The surface covered by this nanobody lay across the helices of a DUF2203 domain-containing protein from a Chloroflexota bacterium, and extended onto a neighbouring strand and loops. It mixed nonpolar side chains with acidic and basic ones. None of the binders described here was made or assayed, and all structures and binding effects are computed predictions.

Target sequence: MPQFTRAEAEALLPRVRPLLEDLKRRKATYDARPSPPVASEIEALLRELAELRVEVKDLDSGLIDFRTQRSGEEVYLCWRLGEGDRIAWWHTLEGGFAARRPLVEN

Starting nanobody: QVQLQESGGGLVQPGGSLRLSCAASGSISGLDSVGWYRQAPGKQREPVAISLTPSIALYAEPVKGRFTISRDNAQNKVYLQMNSLKPEDTAVYYCWLRPGGGADASWGQGTQVTVSS

Predicted complex (target, then binder):
């Protein structure tokens, strides 16, 4: 079961960023005029991100999680559009964005 | 071939709530799209709520803020919580599943929702 290191997740951001920007645009289109073709476009982009093992959590903000391990437990590295080239946050599988904590070391 | 069976429909007064359930005969993958469509008399079947992933859902404009789709992959179930119901929500509600990577969707047989005094 592959999990990401922080470095591996950060290395994906250049590939992930344009997909998230496209998702954000398509979500805005869907909100303005819902239609099955636009929903299918969103689905295809989500599938592409899932193949990279990126879990999208919010389309409007471009919020994503990467599965990682911390002190022997599976957790999420957490990143959102606008947070730059570094992944600075983590949270438990249960906690979500509101419970995210800064990565303080390594 | 996945079989889908809806339940939870019925008669409810305006402003009321209902929770629809859909039981799938097989596993629901995180890559499957699952959702709810509805068809009112004399109208075409239309999407209501689509769960594209366990974390991402899309809603039709008339139901935003009132309806919530959720899924329980461990129990192979999909739910539609319908709050603040209006007479225009009266329709047959169909559960729907499209497998990841596949084009053909499976449909349930439908459950009637009637919102009336």
């Amino acid at each position: 079961m592959p999990q990401f290191t922080r470095a591996e997740a950060e290395a994906l951001l250049p590939r992930v960023r344009p997909l998230l920007e496209d998702l954000k645009r398509r979500k805005a289109t869907y909100d303005a005029r819902p239609s099955p073709p636009v929903a299918s476009e969103i689905e295809a982009l989500l599938r592409e991100l899932a193949e990279l093992r990126v879990e999208v959590k919010d389309l409007d903000s471009g919020l994503i999680d990467f599965r990682t391990q911390r002190s022997g437990e599976e957790v999420y590295l957490c990143w959102r559009l606008g947070e730059g080239d570094r992944i600075a946050w983590w949270h438990t599988l249960e906690g979500g964005f509101a419970a995210r904590r800064p990565l303080v070391e390594n | 071939q996945v079989q889908l069976q809806e339940s939870g429909g019925g008669l409810v007064q305006p402003g009321g709530s209902l929770r629809l359930s859909c039981a799938a005969s097989g596993s629901i993958s995180g890559l499957d799209s699952v959702g709810w469509y509805r068809q009112a008399p004399g109208k075409q079947r239309e999407p209501v709520a689509i769960s594209l992933t366990p974390s991402i859902a899309l809603y039709a404009e008339p139901v935003k803020g009132r309806f919530t789709i959720s899924r329980d992959n461990a129990q192979n179930k999909v739910y539609l919580q319908m709050n603040s119901l209006k007479p225009e929500d009266t329709a047959v509600y169909y559960c729907w599943l499209r497998p990841g990577g596949g084009a053909d969707a499976s449909w349930g047989q439908g459950t009637q929702v009637t919102v009336s005094s």

Positions are numbered sequentially along each chain, without an antibody numbering scheme. At the start, the binder's CDR2 loop laid L52, I56 and L58 against a patch that included target Y30, I42, L46 and L59. Binder S33 and R98 made polar contacts with target E43, and framework K64 formed a salt bridge with target D31.

Each candidate carried replacements in the binder and was compared with the reference, the best design up to that point.

## Candidate 1: positions 52, 55, 102, 105

The replacements were L to F at position 52, S to D at 55, G to A at 102 and A to S at 105. In CDR2, L52 had rested on target I42, E43 and L46, and S55 on target K57. The two CDR3 residues had no lasting contact.

For this variant, binding probably improved, and it became the reference. Binder F52 kept the leucine's partners and also reached target A39. Binder D55 formed a salt bridge with target K57, despite lying near the like-charged target E55, and framework P47 met target P36. Positions 102 and 105 stayed clear. The larger nonpolar surface and the new charge pair were plausible causes, though neither was tried alone.

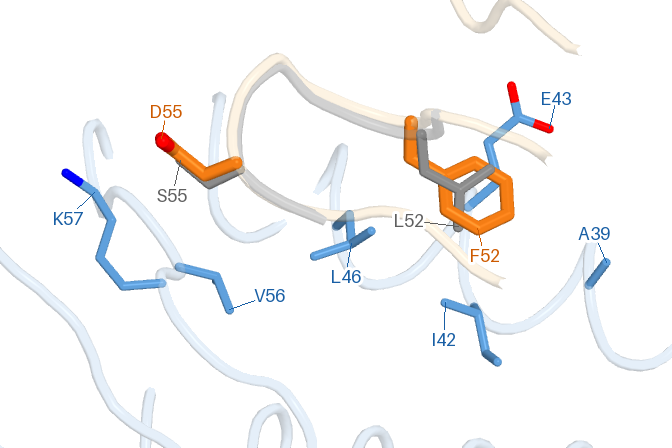
L to F at 52 and S to D at 55 near target A39, I42, E43, L46 and K57, with old side chains gray, new ones orange and target residues blue. Each close-up shows one of several predicted models, with close polar atoms joined by dashes; only those that persist from model to model count as bonds in the text.

## Candidate 2: positions 50, 98

Here I went to L at position 50 and R to L at 98. Binder I50 had only grazed target A39, while R98, in CDR3, had formed a salt bridge with target E43.

The modelled interaction lost strength against the reference. Binder L50 still grazed target A39, and L98 lay against target E43 with no charge to offer it. Loss of the salt bridge was the likelier cause.

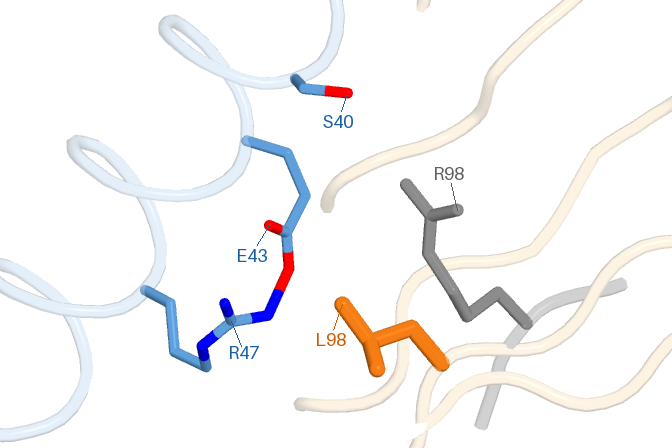
R to L at 98, with target S40, E43 and R47.

## Candidate 3: positions 31, 100

This candidate changed L to F at position 31, in CDR1, and G to W at 100, in CDR3. L31 had brushed target R47 and A50, and G100 had brushed target R47.

Predicted affinity improved over the reference, and both replacements were carried forward. Binder F31 settled on target A50, W100 covered target R47, A50 and E51, and R98 drew closer to target E43. Flat rings can lie over a small alanine and along an arginine side chain, so the pair probably buried helix surface that had been left open.

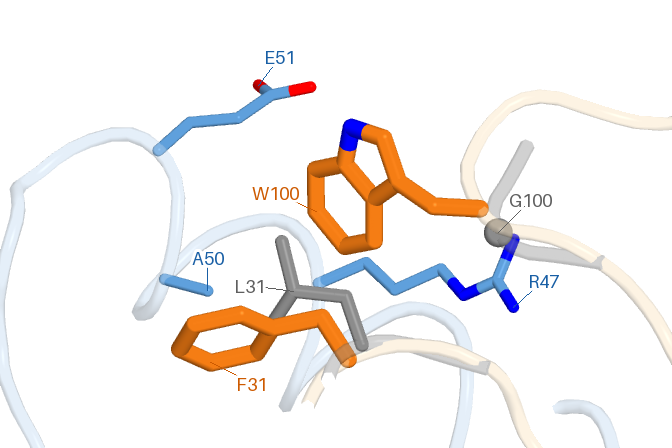
G to W at 100 and L to F at 31, with target R47, A50 and E51.

## Candidate 4: positions 32, 52, 100, 101

The replacements were D to E at position 32, F to S at 52, W to I at 100 and G to L at 101. Binder D32 and G101 had skimmed target R47. F52 had covered target A39, I42, E43 and L46, and W100 target R47, A50 and E51.

This variant was expected to bind far less tightly than the reference. It could not be placed reliably on the target, so its contacts were unknown. Removing two buried rings at once was a likely cause.

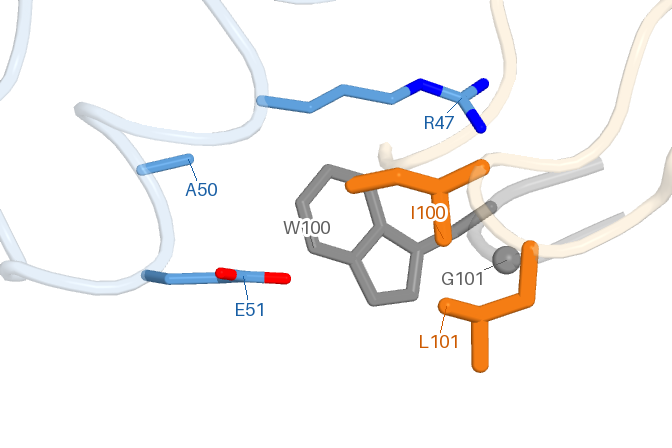
W to I at 100 and G to L at 101, laid onto the earlier design's pose, with target R47, A50 and E51.

## Candidate 5: positions 33, 98

Here S became P at position 33 and R became V at 98. Binder S33 had hydrogen-bonded to target E43 and R47. R98 had paired with target E43 and made a backbone hydrogen bond to target R47.

Computed binding was much lower. Binder P33 leaned on target E43, and V98 hardly reached either former partner. Farther away, binder I56 left target L46 and K64 lost its salt bridge to target D31. Neither new side chain could hydrogen-bond to a carboxylate, and losing that anchor may have shifted the whole binder.

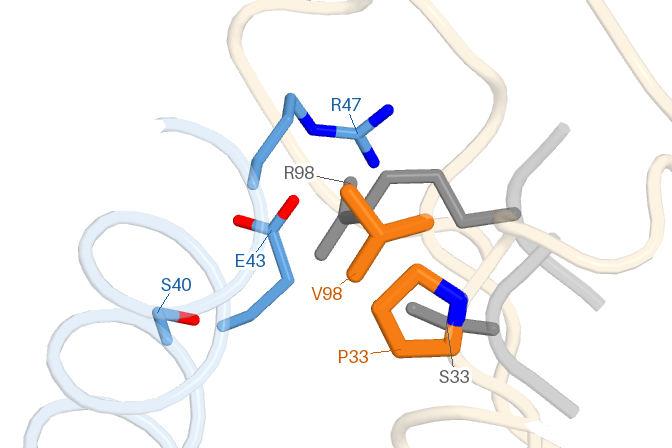
R to V at 98 and S to P at 33, with target S40, E43 and R47.

## Candidate 6: position 57

The single replacement was A to T at position 57, a CDR2 residue with no stable target contact.

The binder bearing it was predicted to engage the target more tightly, and became the reference. T57 made no stable contact either, but binder Y37 now met target P36, binder P47 met target P34, and binder T53 met target L46. Binder S33 lost its hydrogen bond to target E43, and I56 left target D58. The effect seemed indirect, perhaps through a β-branched side chain adjusting the shape of CDR2.

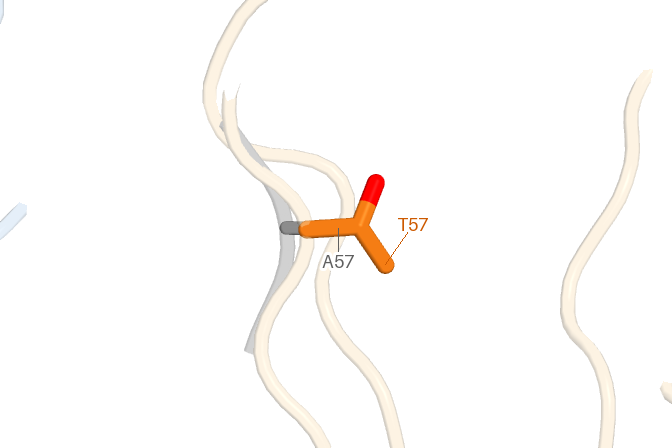
A to T at 57, with no target residue close enough to be drawn.

## Candidate 7: position 101

This candidate changed G to K at position 101, where the glycine had lightly touched target R47.

Binding probably persisted about unchanged, and the reference stayed. Binder K101 was just as marginal a contact, although W100 gained a backbone hydrogen bond to target R47. The position appeared exposed enough to accept a long, charged side chain without benefit.

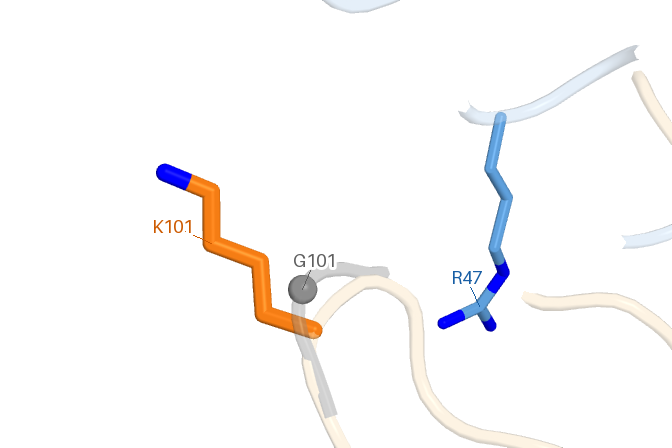
G to K at 101, with target R47.

## Candidate 8: positions 53, 58, 59, 102

The replacements were T to Y at position 53, L to R at 58, Y to F at 59 and A to G at 102. Binder T53 had touched target L46, and L58 had nestled among target K27, Y30 and L59. Binder Y59 had grazed target Y30, and A102 had no steady partner.

The predicted interaction lost a great deal of strength, and no dependable pose emerged. An arginine in a largely nonpolar site beside target K27 was one suspect, and the bulk of binder Y53 another.

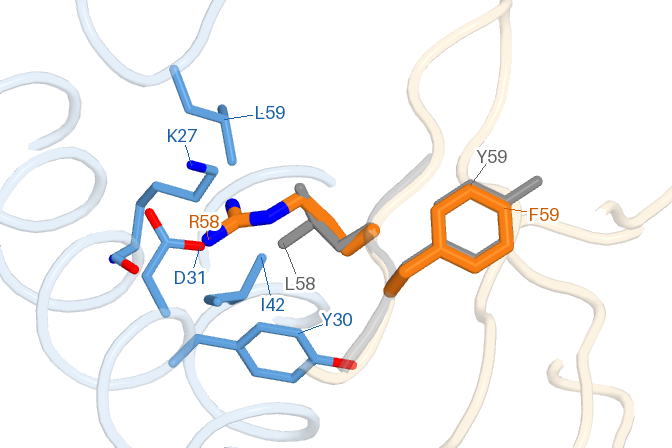
L to R at 58 and Y to F at 59, laid onto the earlier design's pose, with target K27, Y30, D31, I42 and L59.

## Candidate 9: position 58

Here the only replacement was L to Y at position 58, the residue held among target K27, Y30 and L59.

Predicted affinity fell sharply, and the binder's placement became uncertain. With nothing else changed, the loss belonged to this position. The site probably could not accommodate a longer, rigid ring tipped with a hydroxyl.

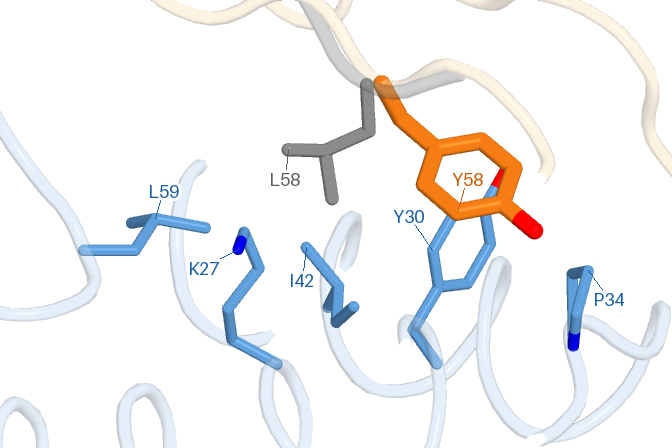
L to Y at 58, laid onto the earlier design's pose, with target K27, Y30, P34, I42 and L59.

## Candidate 10: positions 52, 58

This candidate combined F to L at position 52 with L to E at 58. Binder F52 had lain on the target helix from A39 to L46, and L58 against target K27, Y30 and L59.

It was expected to bind far less tightly than the reference, and had no trustworthy pose. Leucine at 52 had docked in the starting design, so suspicion fell mainly on binder E58. Nearby target K27 apparently could not compensate for a carboxylate in nonpolar surroundings.

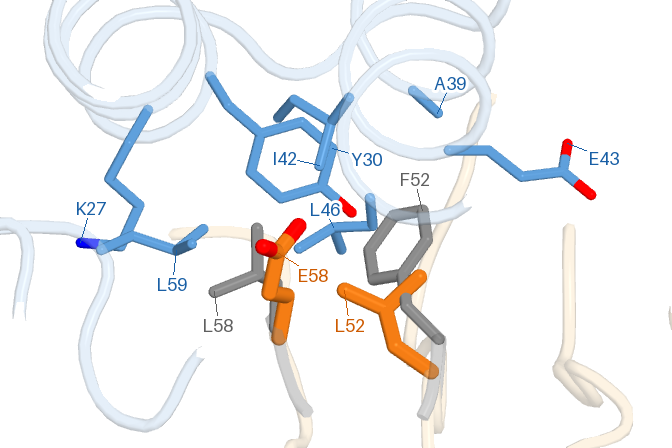
L to E at 58 and F to L at 52, laid onto the earlier design's pose, with target K27, Y30, A39, I42, E43, L46 and L59.

## Candidate 11: positions 52, 56, 58, 99

The replacements were F to L at position 52, I to K at 56, L to I at 58 and P to T at 99. Binder I56 had contacted target L46, V56, K57 and L59, between the sites of F52 and L58. P99 had made a backbone hydrogen bond to target R47.

Computed binding was much lower, with no reliable arrangement of the complex. Binder K56 would have brought a charge among nonpolar residues and close to target K57, though the other changes may have contributed.

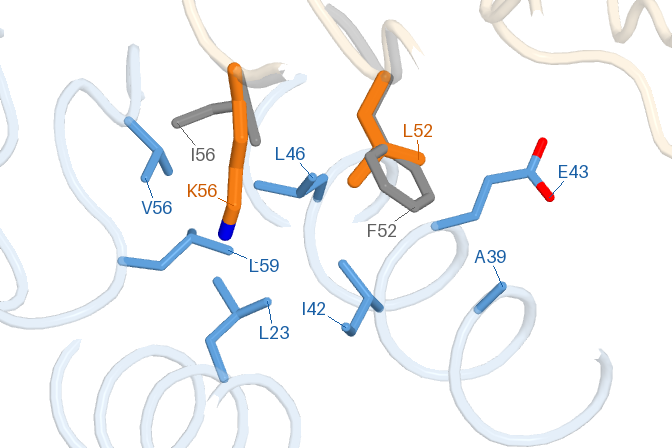
I to K at 56 and F to L at 52, laid onto the earlier design's pose, with target L23, A39, I42, E43, L46, V56 and L59.

## Candidate 12: positions 52, 55, 56, 96

Here F went to M at position 52, D to E at 55, I to V at 56 and W to Y at 96. Binder F52 and I56 had shared target L46, D55 had paired with target K57, and W96 had rested on target E43.

This binder was modelled to engage the target less tightly than the reference. Binder M52 kept the ring's partners, and Y96 and S33 hydrogen-bonded to target E43. However, binder E55 lost the salt bridge, and binder V56 no longer reached target V56 or K57. Even these conservative changes seemed to loosen the fit along the strand.

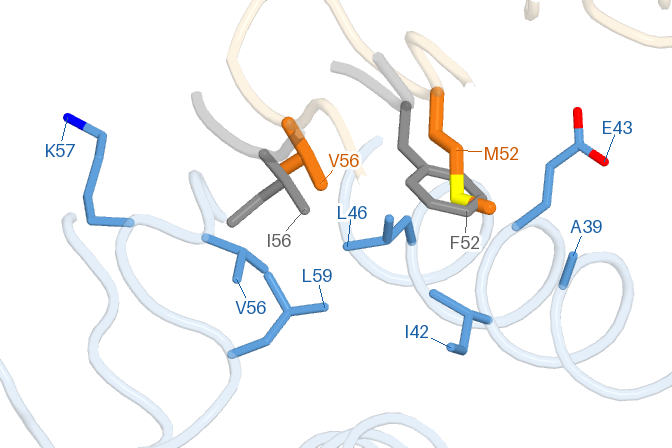
F to M at 52 and I to V at 56, with target A39, I42, E43, L46, V56, K57 and L59.

## Candidate 13: positions 33, 52, 56, 100

The replacements were S to T at position 33, F to L at 52, I to L at 56 and W to T at 100. Binder S33 had by now only skimmed target E43 and R47. F52 and I56 had flanked target L46, and W100 had covered target R47 and A50.

Binding probably deteriorated greatly. Binder T33 touched target E43, and L56 kept the isoleucine's partners and added target D58. But L52 fell short of target A39, T100 made no lasting contact, and R98 lost its backbone hydrogen bond to target R47. Losing the two rings was the likeliest explanation.

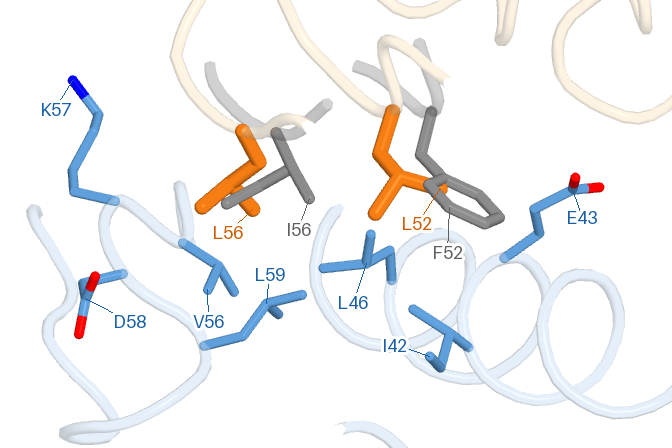
I to L at 56 and F to L at 52, with target I42, E43, L46, V56, K57, D58 and L59.

## Candidate 14: positions 33, 50, 52, 56

This candidate changed S to R at position 33, I to Y at 50, F to V at 52 and I to S at 56. Binder S33 had brushed target E43 and R47, and I50 target Y30 and A39. F52 and I56 had both pressed on target L46.

The computed interaction was far weaker than that of the reference, and no credible pose was found. Shrinking two central side chains while enlarging two peripheral ones probably spoiled the match in shape.

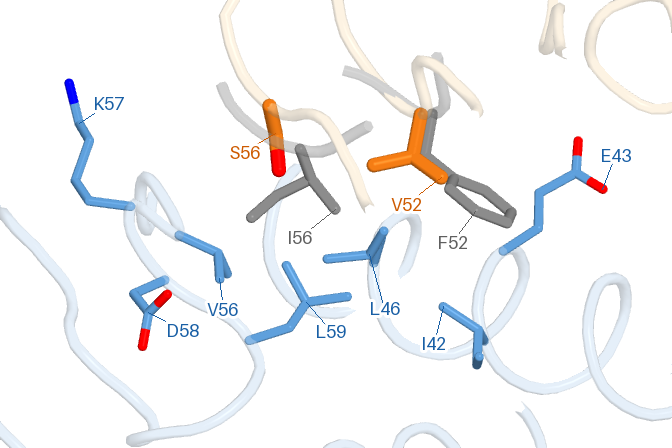
F to V at 52 and I to S at 56, with target I42, E43, L46, V56, K57, D58 and L59.

## Candidate 15: positions 33, 50, 56, 58

Here S became G at position 33, I became L at 50, I became N at 56 and L became Y at 58. Binder S33 and I50 had made only glancing contacts, whereas I56 and L58 had met the target on either side of its L59.

Predicted affinity was greatly diminished, and the pose was unresolved. Tyrosine at 58 had done as much alone in candidate 9, so little could be learned about the other replacements.

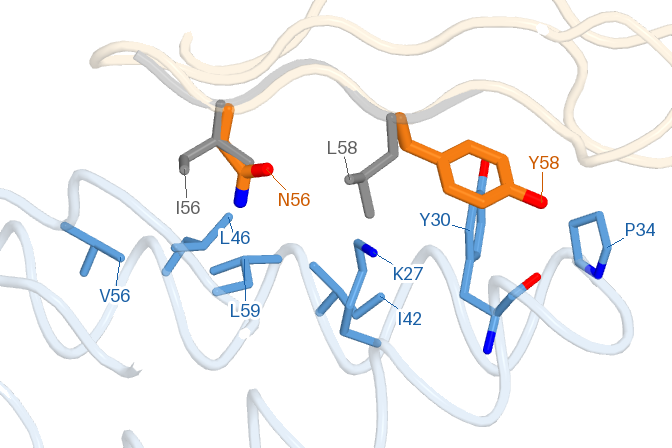
I to N at 56 and L to Y at 58, laid onto the earlier design's pose, with target K27, Y30, P34, I42, L46, V56 and L59.

## Candidate 16: positions 56, 58, 99, 101

The replacements were I to V at position 56, L to I at 58, P to F at 99 and G to R at 101. Binder I56 and L58 had shared target L59. The P99 backbone had hydrogen-bonded to target R47, which G101 had grazed.

This variant was expected to bind far less tightly than the reference. Binder I58 kept the leucine's partners, but binder V56 lost target K57. Binder F99 and R98 lacked the earlier backbone bonds to target R47, although W100 gained one, and R101 made no steady contact. Binder W96 also left target E43. Removing the proline may have reshaped CDR3, but its share could not be separated.

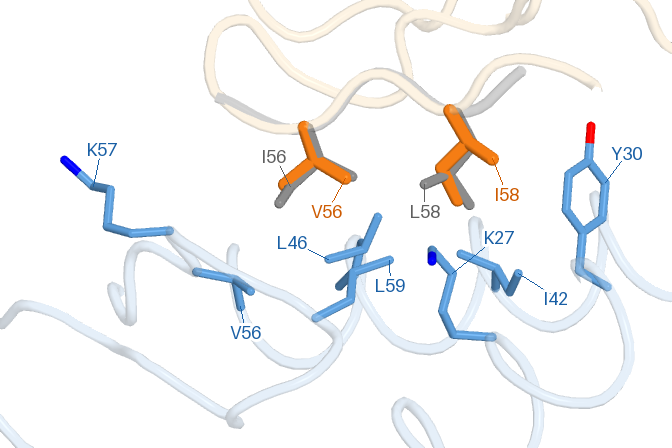
I to V at 56 and L to I at 58, with target K27, Y30, I42, L46, V56, K57 and L59.

## Candidate 17: positions 52, 53, 55, 100

This candidate changed F to L at position 52, T to S at 53, D to S at 55 and W to G at 100. Binder F52 had spanned target A39 to L46, T53 had touched target L46, D55 had paired with target K57, and W100 had covered target R47 and A50.

Computed binding was much lower. Binder L52 lost target A39, S55 touched target K57 without a salt bridge, and S53 and G100 had no lasting partners. Three replacements restored starting residues, probably undoing earlier gains.

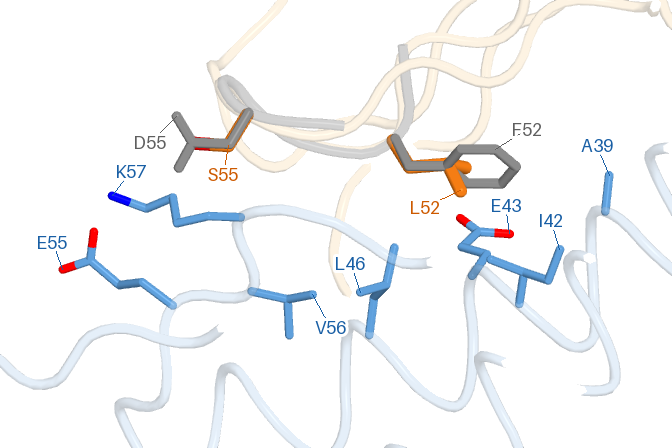
F to L at 52 and D to S at 55, with target A39, I42, E43, L46, E55, V56 and K57.

## What the target asked of a binder

The best design overall was candidate 6, which also carried the replacements of candidates 1 and 3. It was predicted to bind far better than the start, with a confidently modelled interface.

Final sequence: QVQLQESGGGLVQPGGSLRLSCAASGSISGFDSVGWYRQAPGKQREPVAISFTPDITLYAEPVKGRFTISRDNAQNKVYLQMNSLKPEDTAVYYCWLRPWGAADSSWGQGTQVTVSS

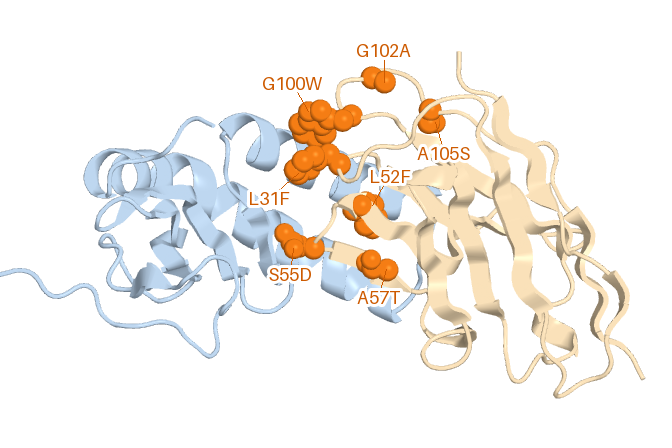
The whole final complex, with the target pale blue, the binder pale orange and side chains that differ from the start as orange spheres.

The predictions favored a closely fitted nonpolar CDR2: phenylalanine at binder position 52 over target A39, I42 and L46, isoleucine at 56 against target L46, V56 and L59, and leucine at 58 beside target Y30. Threonine at 57 helped without touching the target. In CDR3, they favored tryptophan at 100 over target R47 and A50, introduced together with phenylalanine at 31, and retention of binder P99.

Around this core, the favored designs paired binder R98 with target E43, binder D55 with target K57, and binder K64 with target D31. Position 101 tolerated lysine.

The predictions argued against tyrosine at 58 most directly. Charges at 56 or 58, smaller side chains at 52 or 100, and nonpolar residues in place of R98 also appeared only in candidates that fell behind their reference, though always alongside other replacements.